# Fitting a minibinder to a DUF6968 protein

A patch of alanines and leucines offers a binder only small and medium nonpolar side chains to hold, while the charged groups and exposed strand edge around it need polar partners. This was the problem posed by a site on the DUF6968 domain-containing protein from Sorangium cellulosum.

Target sequence: MENVWAERKLTFIPHGSDERFFLFVWLGRPYTEPGKVWRVDLEIQQGTDEPLRTHASGDDSMQALQTALAAIPGLLSKWRDRGRLTWEGSDGTGFGD

Starting minibinder, 82 residues: DDEEKEVTVSLDKDGKPDEKEMKEVKKEVKKEALKKGRPVAFKAKVKKDGKEYSFYVIYTLKLKYAITVSEDPDFEVPNYNV

A model of the two together, with the target as the first chain:
């Protein structure tokens, strides 16, 4: 992601495995064009895999940010279905999941 | 586990996902989030001019409504959190 504004590094521990992967969550600087909605880019990447790339939209930059932050726990669900997520050594992601 | 939940949604005349169909998607994602006790996301797909676009519908337990984020830079998806 270009223009990274915020990052969180999680650890993904697949069920039934000794392997561990980094899971990066990136959030970009809010942006817009004249006459357009505001956007915040949001990416989630396991290791060096192709990242999940999304964007949230809003009527202003604050609303786009709020939507992006609120979306993260749900987007992490496919990893939570297949393993554990930890942040800084503790269970959970710190995103209020 | 090996099935990602995907739904196909029609576009209205303004090029936005159909509100009636999205209301049903929102009900289903809420059901799944409540069942799992955590936020979940469904992947939704639309077709426009022969091209397929994807977005996620996410139910947040804390906010108690569904939100959307788009997977495609060329597609804006309305927020359905009202």
């Amino acid at each position: 992601m270009e223009n990274v504004w915020a990052e969180r590094k999680l650890t993904f521990i697949p069920h039934g495995s000794d392997e561990r992967f980094f899971l990066f969550v990136w959030l970009g600087r809010p942006y817009t064009e004249p006459g357009k909605v505001w956007r915040v880019d949001l990416e989630i990447q396991q290791g060096t895999d192709e990242p999940l790339r999304t964007h949230a939209s809003g009527d202003d930059s604050m609303q786009a940010l709020q939507t992006a932050l609120a979306a993260i726990p749900g987007l992490l669900s496919k990893w939570r279905d297949r393993g554990r997520l930890t942040w800084e050594g503790s269970d959970g992601t710190g995103f209020g999941d | 586990d090996d099935e990602e939940k995907e739904v196909t949604v029609s576009l209205d005349k303004d090029g936005k996902p159909d509100e009636k169909e999205m209301k049903e998607v929102k009900k289903e994602v809420k059901k799944e989030a409540l069942k799992k006790g955590r936020p979940v996301a469904f992947k939704a797909k639309v077709k426009k001019d022969g091209k397929e676009y994807s977005f996620y519908v996410i139910y947040t337990l804390k906010l108690k409504y569904a939100i959307t984020v788009s997977e495609d830079p060329d597609f804006e998806v309305p927020n359905y959190n009202v």

Every structure and binding outcome here was computed rather than measured. Each mutant was made from, and compared with, the running best. Target residues are labelled as such; all others belong to the binder.

## 1. E3W and E71K

E3W with E71K left predicted affinity greatly diminished versus the starting design. Glu3 had no steady contact, whereas Trp3 lay against target Leu52, Leu75 and Lys78. Position 71 only grazed target Arg53, but a lysine there may have been repelled. Both swaps were dropped.

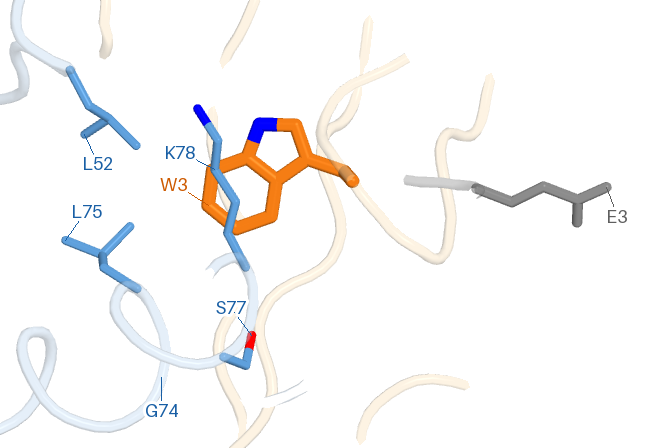
E3W near target Leu52, Leu75 and Lys78, with the old side chain overlaid in gray, the new one orange and target residues blue. Throughout, dashed lines are the polar contacts of just the one model drawn; the text goes by what most predictions agree on, which may be fewer bonds.

## 2. P73E

With P73E, the binder was predicted to grip the target less well. This loop residue hydrogen-bonded to target Arg39 through its backbone both before and after. Glutamate added no salt bridge and may have sacrificed proline's rigidity, so Pro73 stayed.

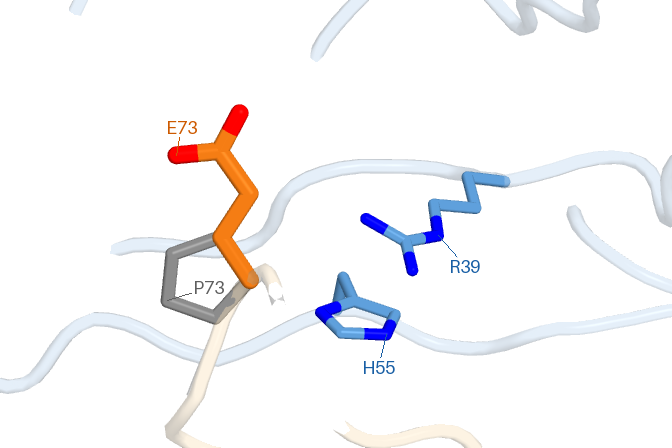
P73E beside target Arg39 and His55.

## 3. P39S and I67V

Next to the running best, the P39S and I67V mutant was predicted to bind better. Ser39 preserved the loop's contact with target Pro73 and added backbone and side-chain hydrogen bonds to target Asp97, plausibly helpful since proline has no donor. On the fourth strand, Val67 still met target Ala70 and Ala71. Both swaps were carried forward, their contributions unseparated.

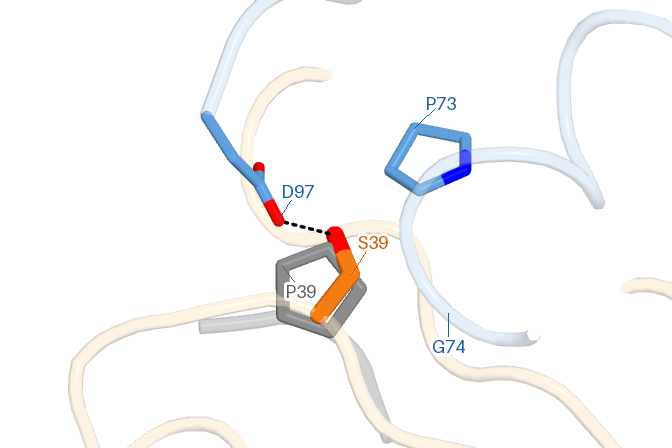
P39S beside target Pro73, Gly74 and Asp97.

## 4. D1E, K36E and S70A

The expected effect of D1E, K36E and S70A on affinity was strongly detrimental. Reversing the charge of helical Lys36 removed its salt bridge to target Asp81, the likeliest cause. Position 1 remained unengaged, and Ala70 kept the backbone pairing with target His55. None was retained.

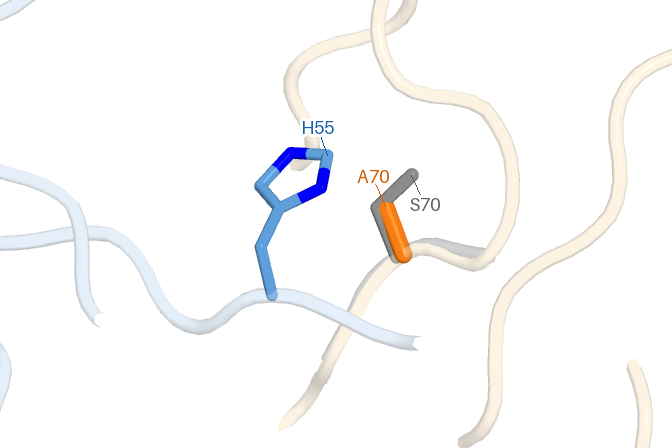
S70A beside target His55.

## 5. S39T

S39T sharply diminished predicted affinity, and was dropped. Threonine still touched target Pro73, but both hydrogen bonds to target Asp97 vanished. Although it also carries a hydroxyl, its extra methyl may have prevented the geometry available to serine.

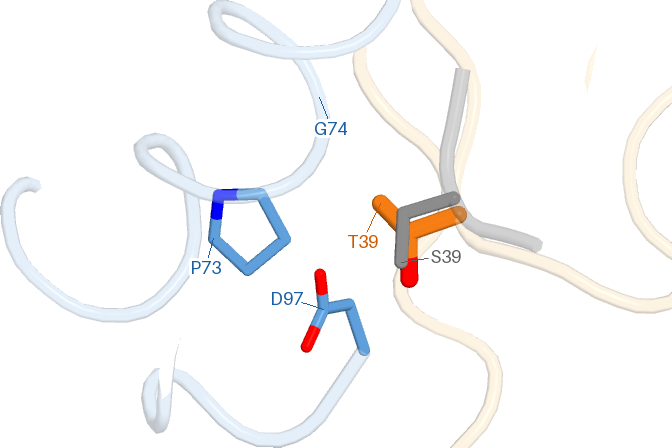
S39T near target Pro73 and Asp97.

## 6. E3H and P73Y

With E3H and P73Y, the modelled grip was far weaker, and neither was kept. His3, like glutamate, found no lasting partner, while Tyr73 preserved the backbone bond to target Arg39. These contacts explained little, though losing proline may again have loosened the loop.

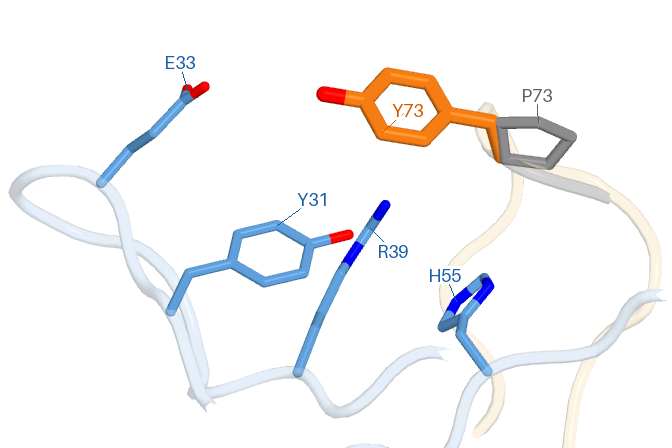
P73Y with target Tyr31, Glu33, Arg39 and His55.

## 7. T60N

The T60N mutant was predicted to bind better than the running best, and replaced it. On the third strand, Asn60 hydrogen-bonded to the backbone of target Ala70, as threonine had. The benefit may have been indirect: Tyr65 now reached that alanine, and Arg38 bonded to target Ser77.

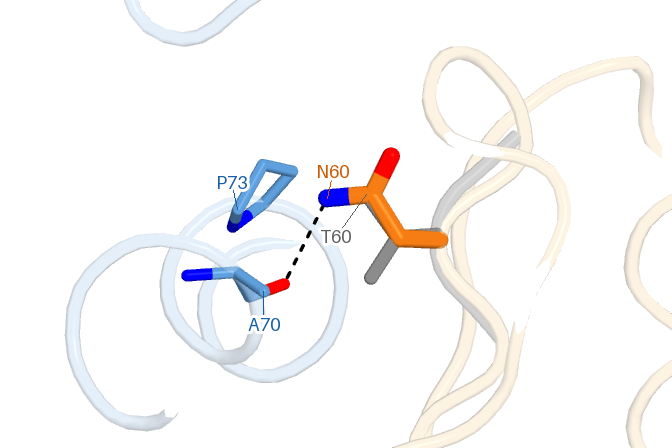
T60N beside target Ala70 and Pro73.

## 8. D1S, E3W and K26M

The computed effect of D1S, E3W and K26M on affinity was beneficial, and all three were carried forward. Replacing an unengaged glutamate, Trp3 covered target Leu52, Leu75 and Lys78, while Asp2 gained a salt bridge to that lysine. Ser1 only brushed target Arg82, and Met26 made no stable contact.

Burying nonpolar surface under tryptophan was the likeliest benefit. The same packing appeared in mutant 1, casting suspicion on E71K there, although the backgrounds differed.

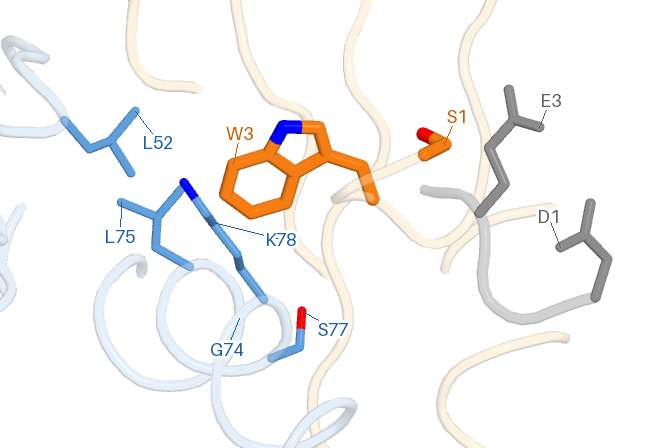
E3W and D1S, overlaid with the old binder, with target Leu52, Leu75 and Lys78.

## 9. W3Q, I58W and P73F

After W3Q, I58W and P73F, predicted affinity fell steeply, and the mutant was discarded. Gln3 left the leucine patch for target Arg82, and Phe73 lost the backbone bond to target Arg39. On the third strand, bulky Trp58 traded target Gly74 and Leu75 for target Thr67 and Ala70. Any of these could have hurt.

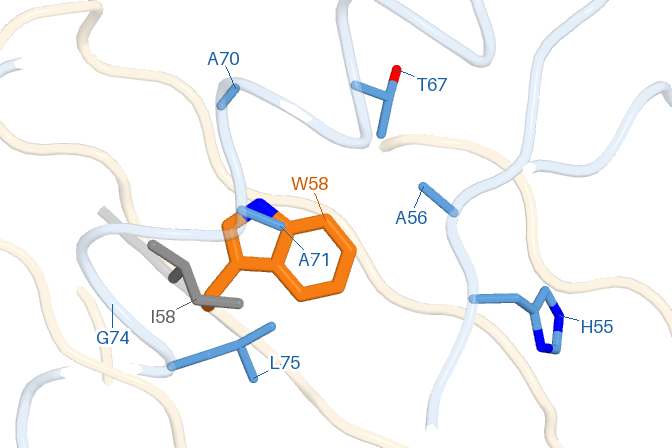
I58W among target Thr67, Ala70, Ala71, Gly74 and Leu75.

## 10. V67F and E76D

With V67F and E76D, the binder was expected to hold less tightly, so both were dropped. Phe67 met the same residues as valine, perhaps crowding them. The shorter Asp76 kept the loop's salt bridge to target Arg39 and bonded to target His55 and Ser57, but lost packing against target Val37 and Arg39.

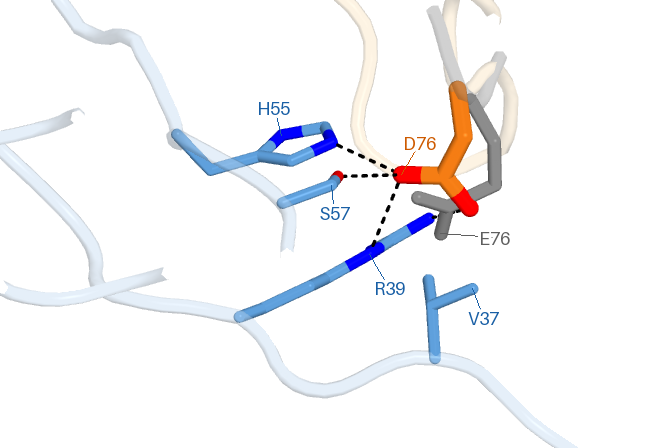
E76D with target Val37, Arg39, His55 and Ser57.

## 11. D2W

Next to the running best, the D2W mutant bound about equally well in the model, and was not adopted. Trp2 gave up salt bridges to target Lys78 and Arg82 and displaced Trp3 from target Leu52 and Leu75. Apparently that patch had room for only one tryptophan.

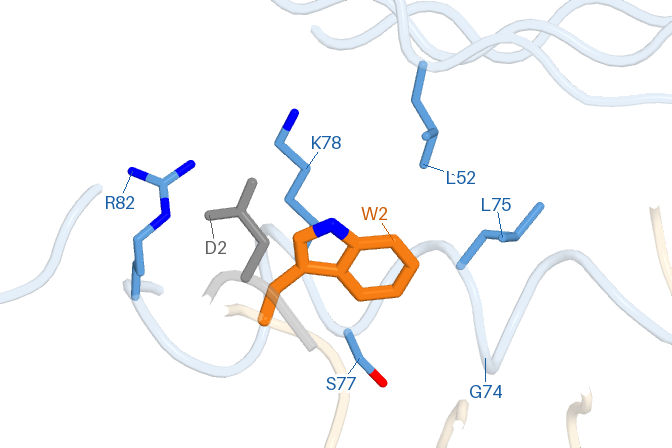
D2W near target Leu52, Leu75, Lys78 and Arg82.

## 12. D2E, S39P and P73D

Together, D2E, S39P and P73D were detrimental to predicted affinity, and were set aside. Glu2 lost the salt bridge to target Arg82, Pro39 lost the hydrogen bonds to target Asp97, and Lys36 parted from target Asp81. A new salt bridge from Asp73 to target Arg39 seemingly could not compensate.

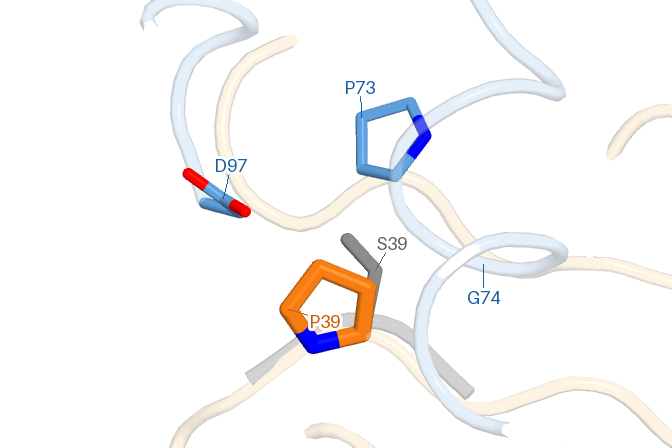
S39P beside target Pro73, Gly74 and Asp97.

## 13. S70Y

S70Y roughly retained the predicted affinity of the running best, which stood. Tyr70 kept the strand pairing with target His55 and added hydrogen bonds to target Arg39 and Ser57. However, Asp72 and Phe75 lost their backbone bonds to that histidine, perhaps cancelling the gain.

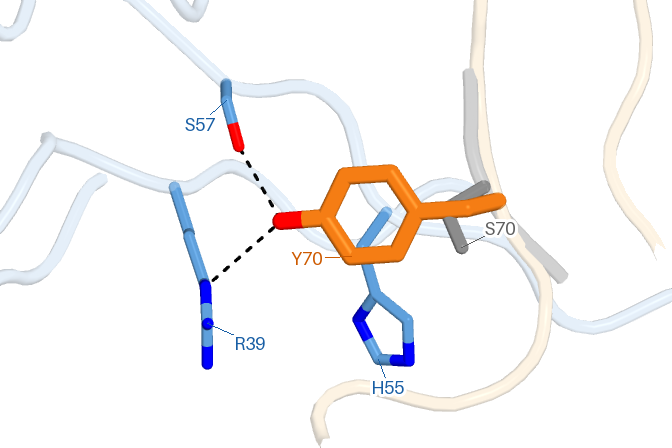
S70Y with target Arg39, His55 and Ser57.

## 14. S39P and Y56E

With S39P and Y56E, the computed grip was much poorer, and neither survived. Pro39 again forfeited the hydrogen bonds to target Asp97. From the third strand, Tyr56 had covered target Leu52, Thr54 and Leu75; glutamate reached only the last. Placing a charge against leucine probably added to the cost.

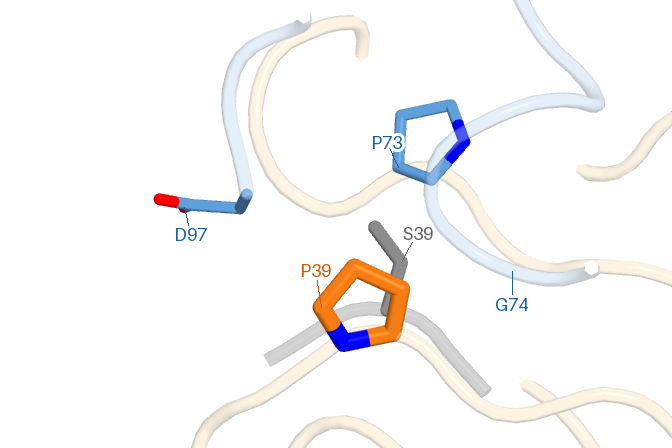
S39P near target Pro73 and Asp97.

## 15. N60I

Against the running best, the N60I mutant was predicted to bind far worse, so Asn60 stayed. Isoleucine touched target Ala70 but could not hydrogen-bond to its backbone, and Leu63, Tyr65 and Val67 all lost contact with that alanine. The polar bond may have anchored the surrounding packing.

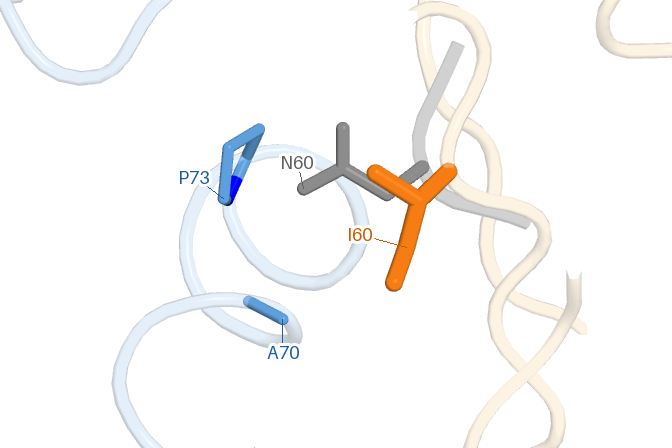
N60I beside target Ala70 and Pro73.

## 16. D2E, S70D and E76D

The modelled effect of D2E, S70D and E76D on affinity was detrimental, and all were dropped. Glu2 lost the salt bridges to target Lys78 and Arg82 despite its unchanged charge, suggesting that length mattered. Asp70 kept serine's contacts, while Asp76 again gained hydrogen bonds but stopped packing against target Arg39. No single swap could be blamed.

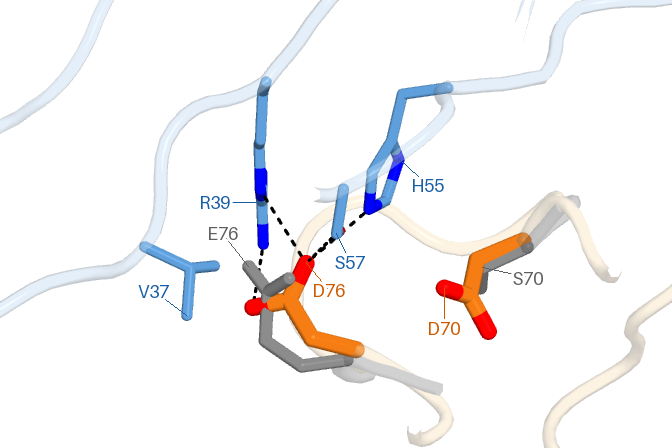
E76D and S70D with target Val37, Arg39, His55 and Ser57.

## 17. I58Y

I58Y greatly diminished predicted affinity, and was rejected. Ile58 had nestled against target Ala71, Gly74 and Leu75. The mutant could not be placed reliably on the target, so its contacts were unknown; the ring may simply have been too large.

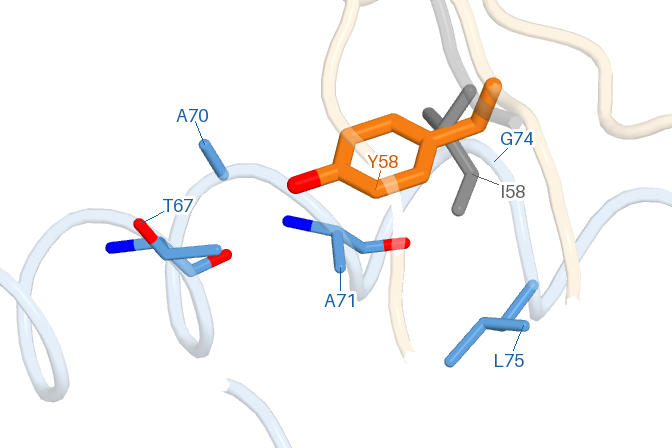
I58Y with target Ala71, Gly74 and Leu75.

## 18. V40S

With V40S, the binder was predicted to grip about as well as before, and Val40 stayed. Either side chain at this second-strand position only skimmed target Gly74 and Ser77, so there was probably little to gain or lose.

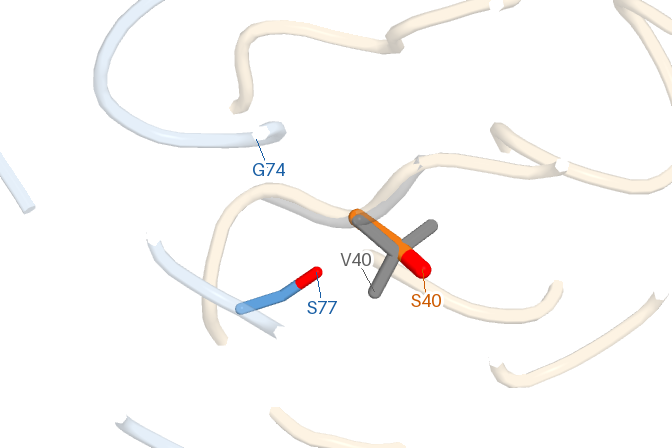
V40S near target Gly74 and Ser77.

## What this target wants from a binder

The overall best was mutant 8, carrying D1S, E3W, K26M, P39S, T60N and I67V. It was predicted to bind far better than the start, with a confidently modelled interface.

Final sequence: SDWEKEVTVSLDKDGKPDEKEMKEVMKEVKKEALKKGRSVAFKAKVKKDGKEYSFYVIYNLKLKYAVTVSEDPDFEVPNYNV

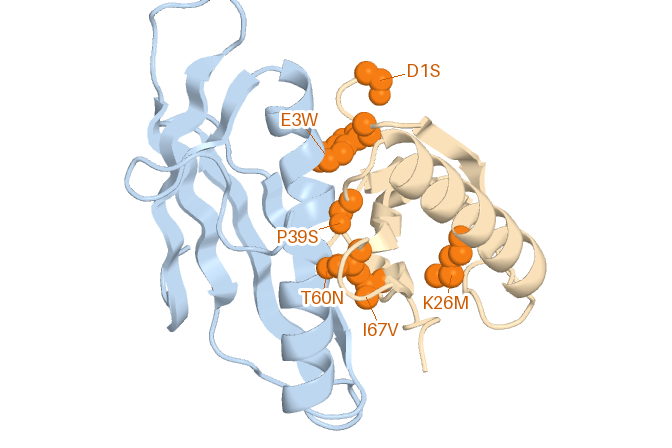
The final complex, with the target pale blue, the binder pale orange and side chains changed from the start as orange spheres.

The predictions favored nonpolar side chains sized to their surroundings: aromatic Trp3 and Tyr56 over target Leu52 and Leu75, and compact Ile58 and Val67 against the helix around target Ala71. Beside them, Val69 and the backbone of residue 70 lay along the target strand at His55.

Around this core, they favored specific hydrogen bonds, from Ser39 to target Asp97 and from Asn60 to the backbone of target Ala70. They also favored complementary charges: Asp2 with target Lys78 and Arg82, Lys36 and Arg38 with target Asp81, and Glu76 with target Arg39.

The predictions argued against large rings at 58, isoleucine at 60, and replacing Ser39 or Pro73. Charge reversals at 36 and 71, glutamate at 2 or 56, phenylalanine at 67 and aspartate at 76 also looked unfavorable, though each was tested only alongside other swaps.